Student: The target is a type II toxin-antitoxin system HicA family toxin from Alphaproteobacteria: MSRKEFDASRMRRMKRIAGRYGLTILTAEKLKVLGQPGGHALRHDETFKIVYGDVPKPFSASLDDIEAYLEKLEAGEA

The starting antibody Fv, numbered sequentially along each chain, is: VH: QVQLVQSGGGVVQPGRSLKLSCLASGYTISDYQMNWVKQRPGRGLEWIGRISRGKGITHYNQDFKDRFTISRDKSKNTLYLQMNSLRPEDTAVYYCARFDEGLLDDWGQGTLVTVSS VL: DIQMTQSPSTLSASVGDRVTITCKASENIQTFLSWYQQKPGKAPKLLIYGATSLQTGVPSRFSGSGSGTDFTLTISSLQPDDFATYYCGQTGSPLLTFGQGTKVEVK

In silico complex, binder last:
């Protein structure tokens, strides 16, 4: 599995998990919003409000941070 | 490589119902929020609603909420628009579109619905 | 509801002209603004996303600018293939809305 295939597979998994909790992973570089290079946020699918990744700055969560947040949601549900 | 192929349009009388289909290939439809968009002849684009990925929660433009229902069938990888109590002003081309990180980045070819007596 | 107002509604231009289309949102939508091109009988095609980013395969003569409420689509040197109708659309709120469109036609 190449680096690109691994990264794409990881993102697909995380998007699927986020979807179960009604959340969308937003990428600052893709959307050209203020944030850190490579930064992300989670947005609520129904309200479009940012749930995570806007502290201390907009789109300031790393992909690792997003993953940890989603794992916490799964653990709390179990 | 990704594609949305639409079907199910036609001519119907006022007050009747019609169900439009939108088949996805190149990706799993339930991994994305999917949208329907209306365009009357010679007019602009009007968002009808969407179905969220995962649990499939639906959201609607208030103008369509009471007559139109969005659904999907994961086993067929197909999105649907059920249109009830059709009126002449529902005559339009209907597009399905994929929503990816706030982008409508993949659109079906459109399906014409004509409501006339 | 966030209203999107495009200007102008119709624009007559010649090949080689610099074309500018504006879009104003009734509320702050940050950069959740896209531009679409539509030709007769065809589906809308995404040109610009995030207010400024070119979609893959879109010629570099297209550019987008703005954030917040005021946005601009620019075609630096109009080509024959660019005669079409252009729409802005916002995805910063749960109710998606589009501008009414700008038809770019031959002078």
């Amino acid at each position: 599995m190449s680096r690109k295939e691994f990264d794409a597979s990881r993102m697909r998994r995380m998007k699927r998990i986020a979807g179960r909790y009604g959340l969308t992973i937003l990428t600052a570089e893709k959307l050209k919003v203020l944030g850190q290079p490579g930064g992300h946020a989670l947005r609520h699918d129904e309200t479009f409000k940012i749930v995570y990744g806007d502290v201390p700055k907009p789109f300031s969560a790393s992909l690792d941070d997003i993953e940890a947040y989603l794992e916490k949601l799964e653990a709390g549900e179990a | 490589q990704v594609q949305l192929v639409q079907s199910g349009g036609g001519v119907v009388q006022p007050g009747r119902s019609l169900k439009l289909s939108c088949l996805a290939s190149g990706y799993t439809i339930s991994d994305y929020q999917m949208n329907w968009v209306k365009q009357r002849p010679g007019r602009g684009l009007e968002w009808i609603g969407r179905i969220s990925r995962g649990k499939g929660i639906t959201h609607y433009n208030q103008d369509f909420k009471d007559r139109f229902t969005i659904s999907r069938d994961k086993s067929k990888n197909t999105l649907y628009l059920q249109m009830n109590s059709l009126r002449p002003e529902d005559t339009a081309v209907y597009y399905c579109a994929r929503f990816d990180e706030g982008l409508l980045d993949d659109w079906g070819q459109g399906t014409l619905v004509t409501v006339s007596s | 509801d966030i209203q999107m107002t495009q200007s102008p509604s119709t624009l007559s231009a010649s090949v080689g002209d610099r074309v500018t289309i504006t879009c104003k949102a009734s509320e702050n939508i940050q950069t959740f603004l896209s531009w679409y091109q539509q030709k007769p009988g065809k589906a809308p095609k995404l040109l610009i996303y995030g207010a400024t980013s070119l979609q893959t395969g879109v010629p570099s003569r297209f550019s987008g600018s703005g954030s917040g409420t005021d946005f601009t689509l620019t075609i630096s040197s109009l080509q024959p293939d660019d005669f079409a109708t252009y729409y802005c659309g916002q995805t910063g709120s749960p109710l998606l809305t589009f501008g009414q469109g700008t038809k770019v036609e031959v002078k």

Tutor: All structures and binding effects here come from computed models of the complex, not from measurements.

Student: What happens with heavy R50→I, light Y49→D and light G50→E?

Tutor: The predicted effect is strongly negative. Originally, heavy R50 rests against target F48, light Y49 against target K30, and light G50 grazes target L31 and K32. The new design has no reliable placement, so its contacts cannot explain the drop. The starting design remains the parent sequence.

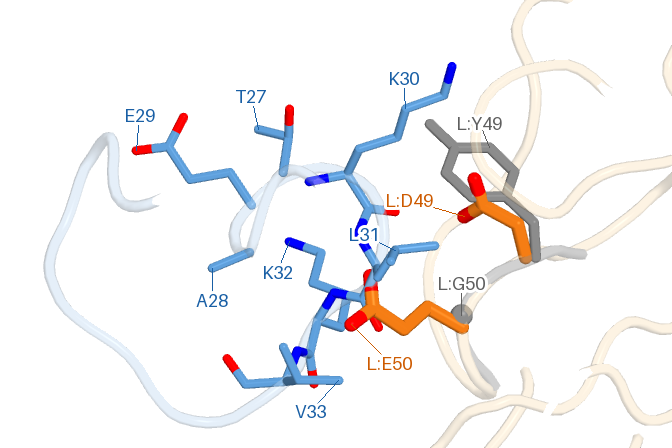
Light G50→E and Y49→D overlaid on the earlier pose near target K30, L31 and K32, with old side chains gray, new ones orange and target residues blue. Each close-up shows one of several predicted models, with close polar atoms joined by dashes; the text goes by what most predictions agree on, which may be fewer bonds.

Student: What about heavy G54→Y with heavy G102→T?

Tutor: This design is predicted to bind better and becomes the parent sequence. Both glycines hardly reach the target. Now Y54 in CDR-H2 lies against target helix residues G19 and R20, while T102 in CDR-H3 meets target L31. The side chains probably fill unused space, though their contributions cannot be separated.

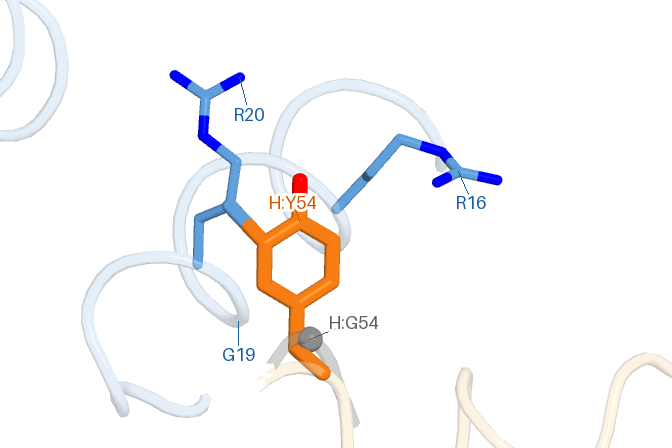
Heavy G54→Y beside target R16, G19 and R20.

Student: And heavy F99→L, heavy L103→I and light T31→I?

Tutor: Together they are predicted to strengthen binding, and all carry forward. Heavy 103, previously without a stable contact, reaches target K30 and L31. Light 31 trades a hydrogen bond to the backbone of target L31 for nonpolar contact with that residue, while heavy 99 loosens against target F48. Better hydrophobic coverage of target L31 is a plausible reason.

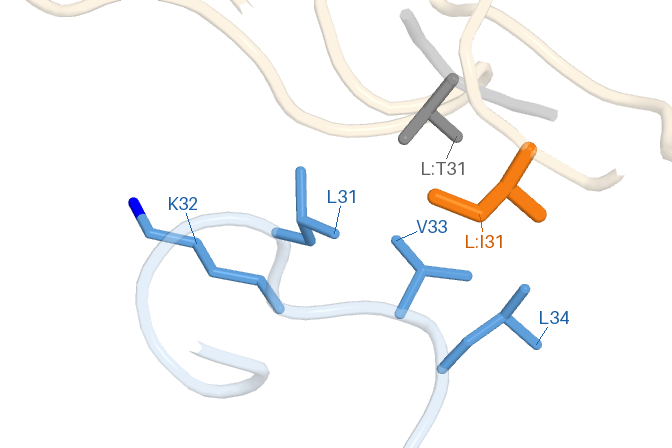
Light T31→I beside target L31, K32 and V33.

Student: How do heavy K55→H and light S53→V fare?

Tutor: The predicted effect is neutral, so the parent sequence stays. Heavy H55 hydrogen-bonds to the backbone of target R20, which the lysine only skims. Light V53 touches target L31 and K32 but loses serine's bond to the L31 backbone. Gain and loss may cancel.

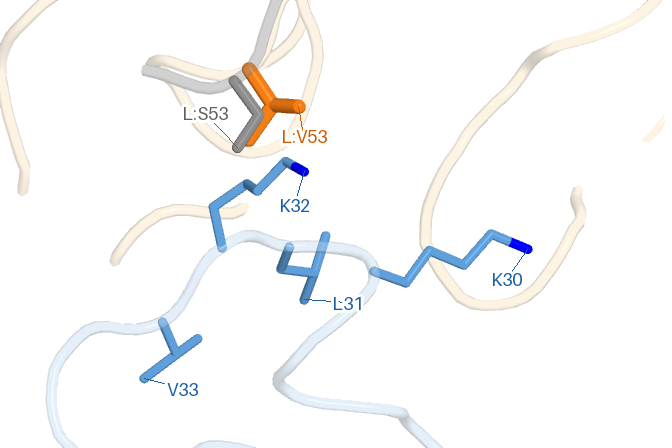
Light S53→V beside target L31 and K32.

Student: Suppose the replacements are heavy K55→R and light P94→S.

Tutor: The predicted effect is positive, giving a new parent sequence. Heavy R55 settles against target R20 and G22, perhaps helped by its broad guanidinium group. Light S94 keeps proline's contacts with target T47 and F48. Elsewhere, heavy R50 and E101 gain hydrogen bonds with target E46 and R43, respectively, so some benefit may be indirect.

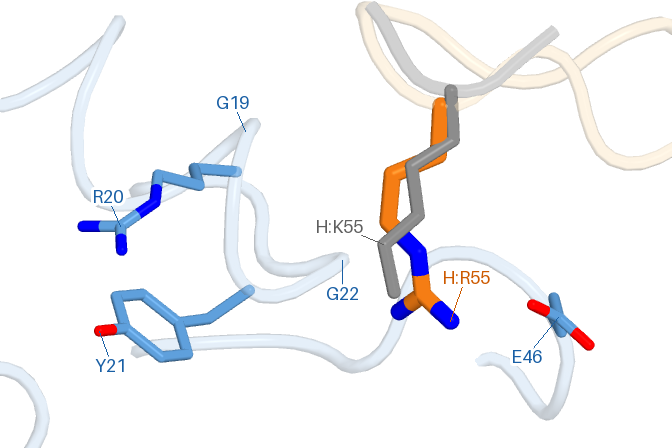
Heavy K55→R beside target R20, Y21 and G22.

Student: What do heavy D100→S and light G92→T do?

Tutor: They are predicted to weaken binding and are dropped. Neutral serine cannot maintain heavy D100's salt bridge with target K30, a likely cost. Light 92 stays marginal near target F48. Heavy R50 also loses its bonds to the backbone of target D45 and E46, and heavy E101 its bond to the target T27 side chain.

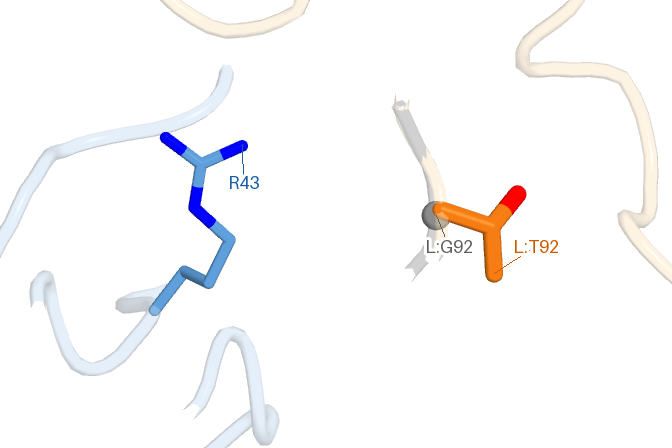
Light G92→T beside target R43.

Student: How about heavy Y54→R, light F32→W and light G50→M?

Tutor: That design is predicted to bind worse and is set aside. Heavy 54 shifts from target G19 and R20 to R16 and G19. Light 32 moves from target F59 to L26, and light M50 leans on target L31. An arginine amid the helix's own arginines may be unfavorable, but any of these replacements could be responsible.

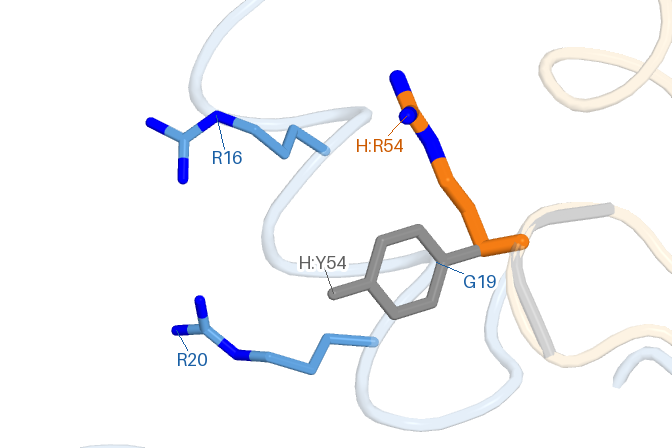
Heavy Y54→R beside target R16, G19 and R20.

Student: And heavy Q33→E with heavy R50→I?

Tutor: Predicted binding is much worse, so neither is kept. Heavy Q33 hydrogen-bonds to target D45, whereas glutamate forms a salt bridge with target R43 but brings negative charge next to D45. Heavy I50 still touches target F48, yet cannot supply arginine's bonds to the D45 and E46 backbone. This acidic loop appears to prefer hydrogen-bond donors.

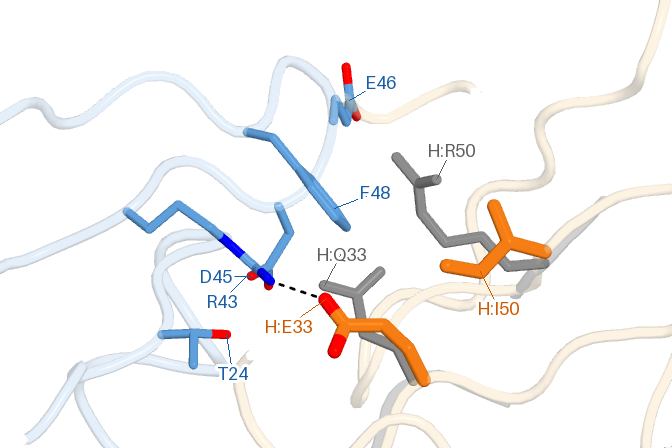
Heavy Q33→E and R50→I beside target R43, D45, E46 and F48.

Student: What comes of heavy I57→N, light T52→L and light S53→L?

Tutor: The predicted effect is negative, and the parent sequence stands. Heavy N57 adds a hydrogen bond to its contact with target E46, and light 52 stays peripheral. Light L53 touches target K30 and L31 but gives up serine's backbone bond. Heavy I103 and light Y49 both lose contact with target L31, suggesting that the added bulk displaces neighbors.

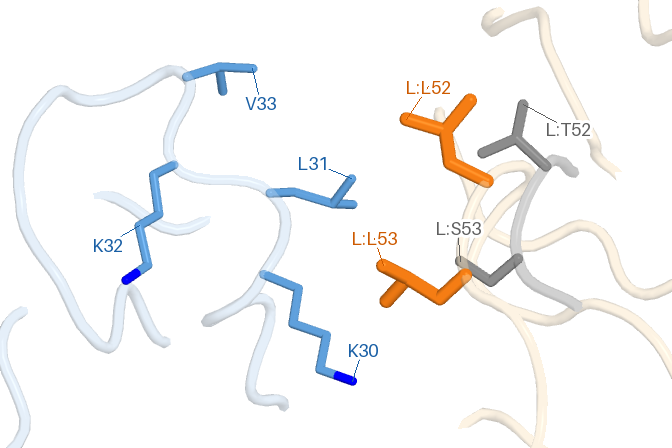
Light S53→L and T52→L beside target K30, L31 and V33.

Student: Consider heavy R50→L, L99→H and D100→E.

Tutor: These are predicted to weaken binding sharply and are discarded. In the parent sequence, heavy R50 bonds to the target's acidic loop, heavy R50 and L99 contact target F48, and heavy D100 pairs with target K30. The models give no dependable arrangement after the change, leaving the cause unresolved.

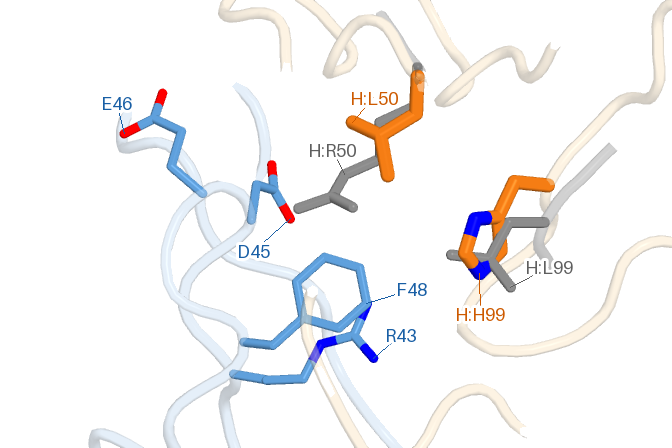
Heavy R50→L and L99→H near target D45, E46 and F48.

Student: What about heavy R53→A with light I31→S?

Tutor: Predicted binding is essentially unchanged, and the parent sequence is retained. Alanine loses heavy R53's bonds to the backbone of target K15 and L23. Serine leaves target L31 and only brushes V33. Meanwhile, heavy Y54 gains target K15 and heavy T102 gains target L31, so neighbors may compensate.

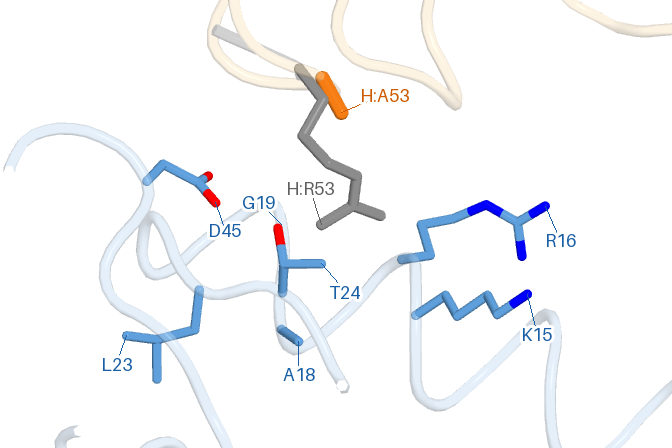
Heavy R53→A beside target K15, G19, L23 and D45.

Student: And light S53→W with light S94→T?

Tutor: The predicted effect is strongly negative, so both are dropped. Light W53 bonds to the backbone of target K32 instead of L31 and reaches L34, while light T94 still meets target T47 and F48. Farther away, heavy R50, L99 and E101 lose interactions with target E46, F48 and T27, respectively. The bulky ring may shift the whole fit.

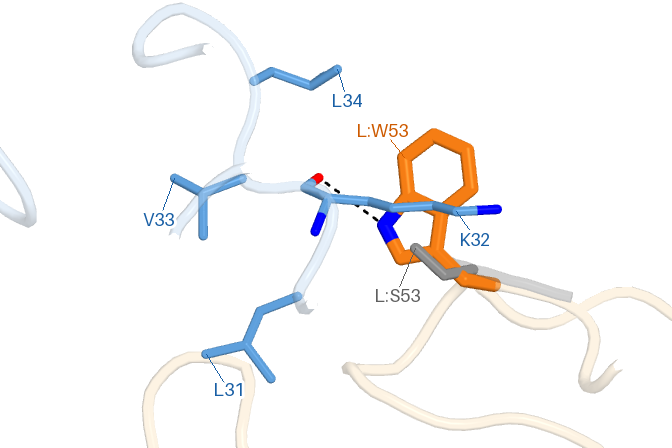
Light S53→W beside target L31, K32 and L34.

Student: How do heavy Q33→K and light G92→E behave?

Tutor: This design is predicted to bind far worse and is not adopted. It replaces the glutamine bonded to target D45 and a glycine close to target R43 and F48. The charges look complementary on paper, but no trustworthy binding geometry emerges, so contacts offer no explanation.

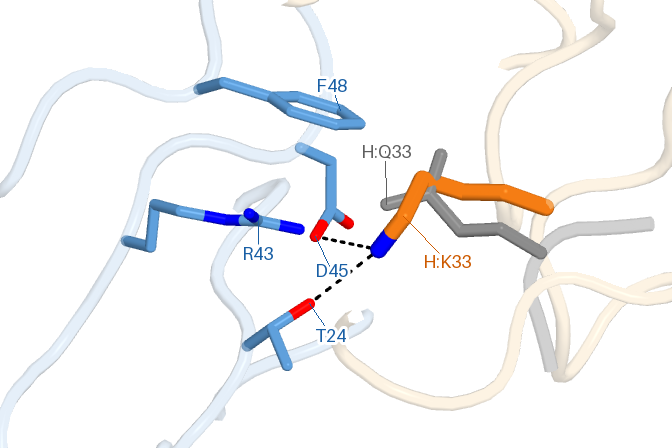
Heavy Q33→K near target R43, D45 and F48.

Student: What follows from heavy L99→F and light I31→L?

Tutor: Predicted binding weakens greatly, leaving the parent sequence in place. The restored heavy F99 contacts target F48, as leucine does. Light 31 keeps target V33 but loses target L31, and heavy Q33, R50 and E101 lose interactions too. Side-chain shape may matter, although serine's earlier tolerance at light 31 argues against blaming its lost contact alone.

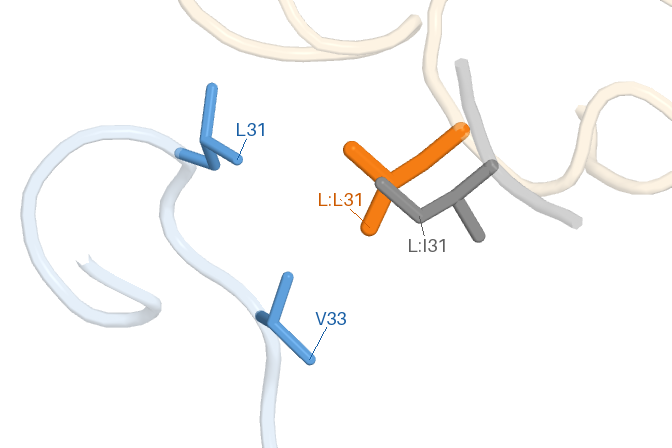
Light I31→L beside target L31 and V33.

Student: Take heavy S52→A, light F32→P and light T91→P.

Tutor: The predicted effect is large and negative, and none is kept. Heavy 52 remains marginal beside target D45. Light 32 loses its aromatic contact with target F59, and light 91 its backbone hydrogen bond to target R43. Proline restricts the backbone and lacks an amide hydrogen, so it may distort these loops.

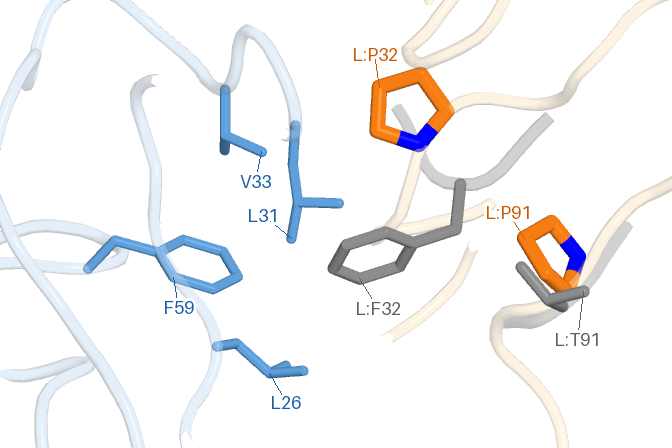
Light F32→P and T91→P near target L31, V33 and F59.

Student: What about heavy R50→N, heavy R55→F and light Y49→D?

Tutor: They are predicted to weaken binding substantially and are dropped. Heavy F55 preserves contact with target R20 and G22, but the shorter heavy N50 holds none of arginine's contacts. Light D49 loses tyrosine's bond to the target K30 backbone and scarcely reaches target L31. Those losses seem the likelier causes.

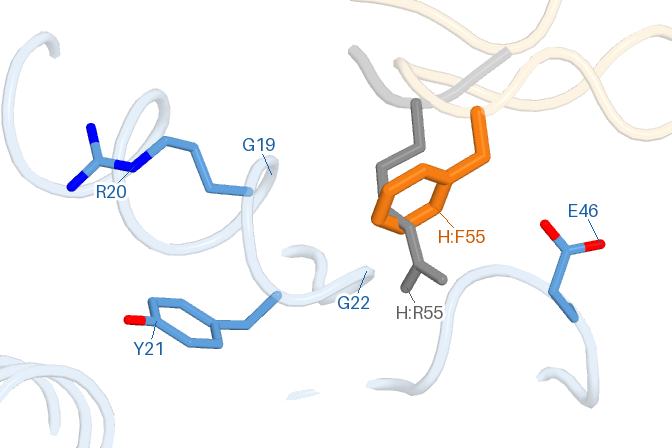
Heavy R55→F beside target R20 and G22.

Student: Which design is best overall?

Tutor: The one carrying heavy G54→Y, K55→R, F99→L, G102→T and L103→I, plus light T31→I and P94→S. It is predicted to bind far better than the start, with moderate confidence in its interface.

Its sequence is: VH: QVQLVQSGGGVVQPGRSLKLSCLASGYTISDYQMNWVKQRPGRGLEWIGRISRYRGITHYNQDFKDRFTISRDKSKNTLYLQMNSLRPEDTAVYYCARLDETILDDWGQGTLVTVSS VL: DIQMTQSPSTLSASVGDRVTITCKASENIQIFLSWYQQKPGKAPKLLIYGATSLQTGVPSRFSGSGSGTDFTLTISSLQPDDFATYYCGQTGSSLLTFGQGTKVEVK

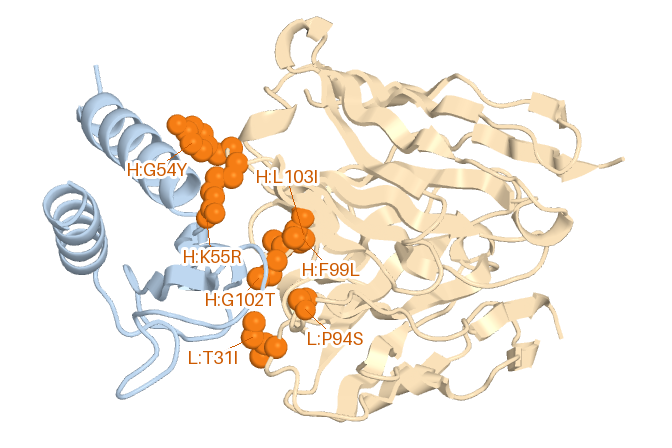
The final complex, with the target pale blue, the binder pale orange and side chains that differ from the start as orange spheres.

Student: What does this target want from a binder?

Tutor: The predictions favor hydrogen-bond donors, heavy Q33 and R50, facing the target's D45–E46 loop, with heavy L99 and light S94 against target F48. They favor acidic heavy D100 and E101 by target K30 and T27, and nonpolar surface around target L31 from heavy I103, light I31 and light Y49. Broad side chains, heavy Y54 and R55, suit the helix end at target G19 and R20, while heavy R53 appears more dispensable.

Replacements always come in groups, so individual assignments remain inferences. Still, the predictions argue against replacing heavy R50, charging heavy 33, removing heavy D100's charge, putting aspartate at light 49, enlarging light 53 to leucine or tryptophan, or placing prolines at light 32 and 91.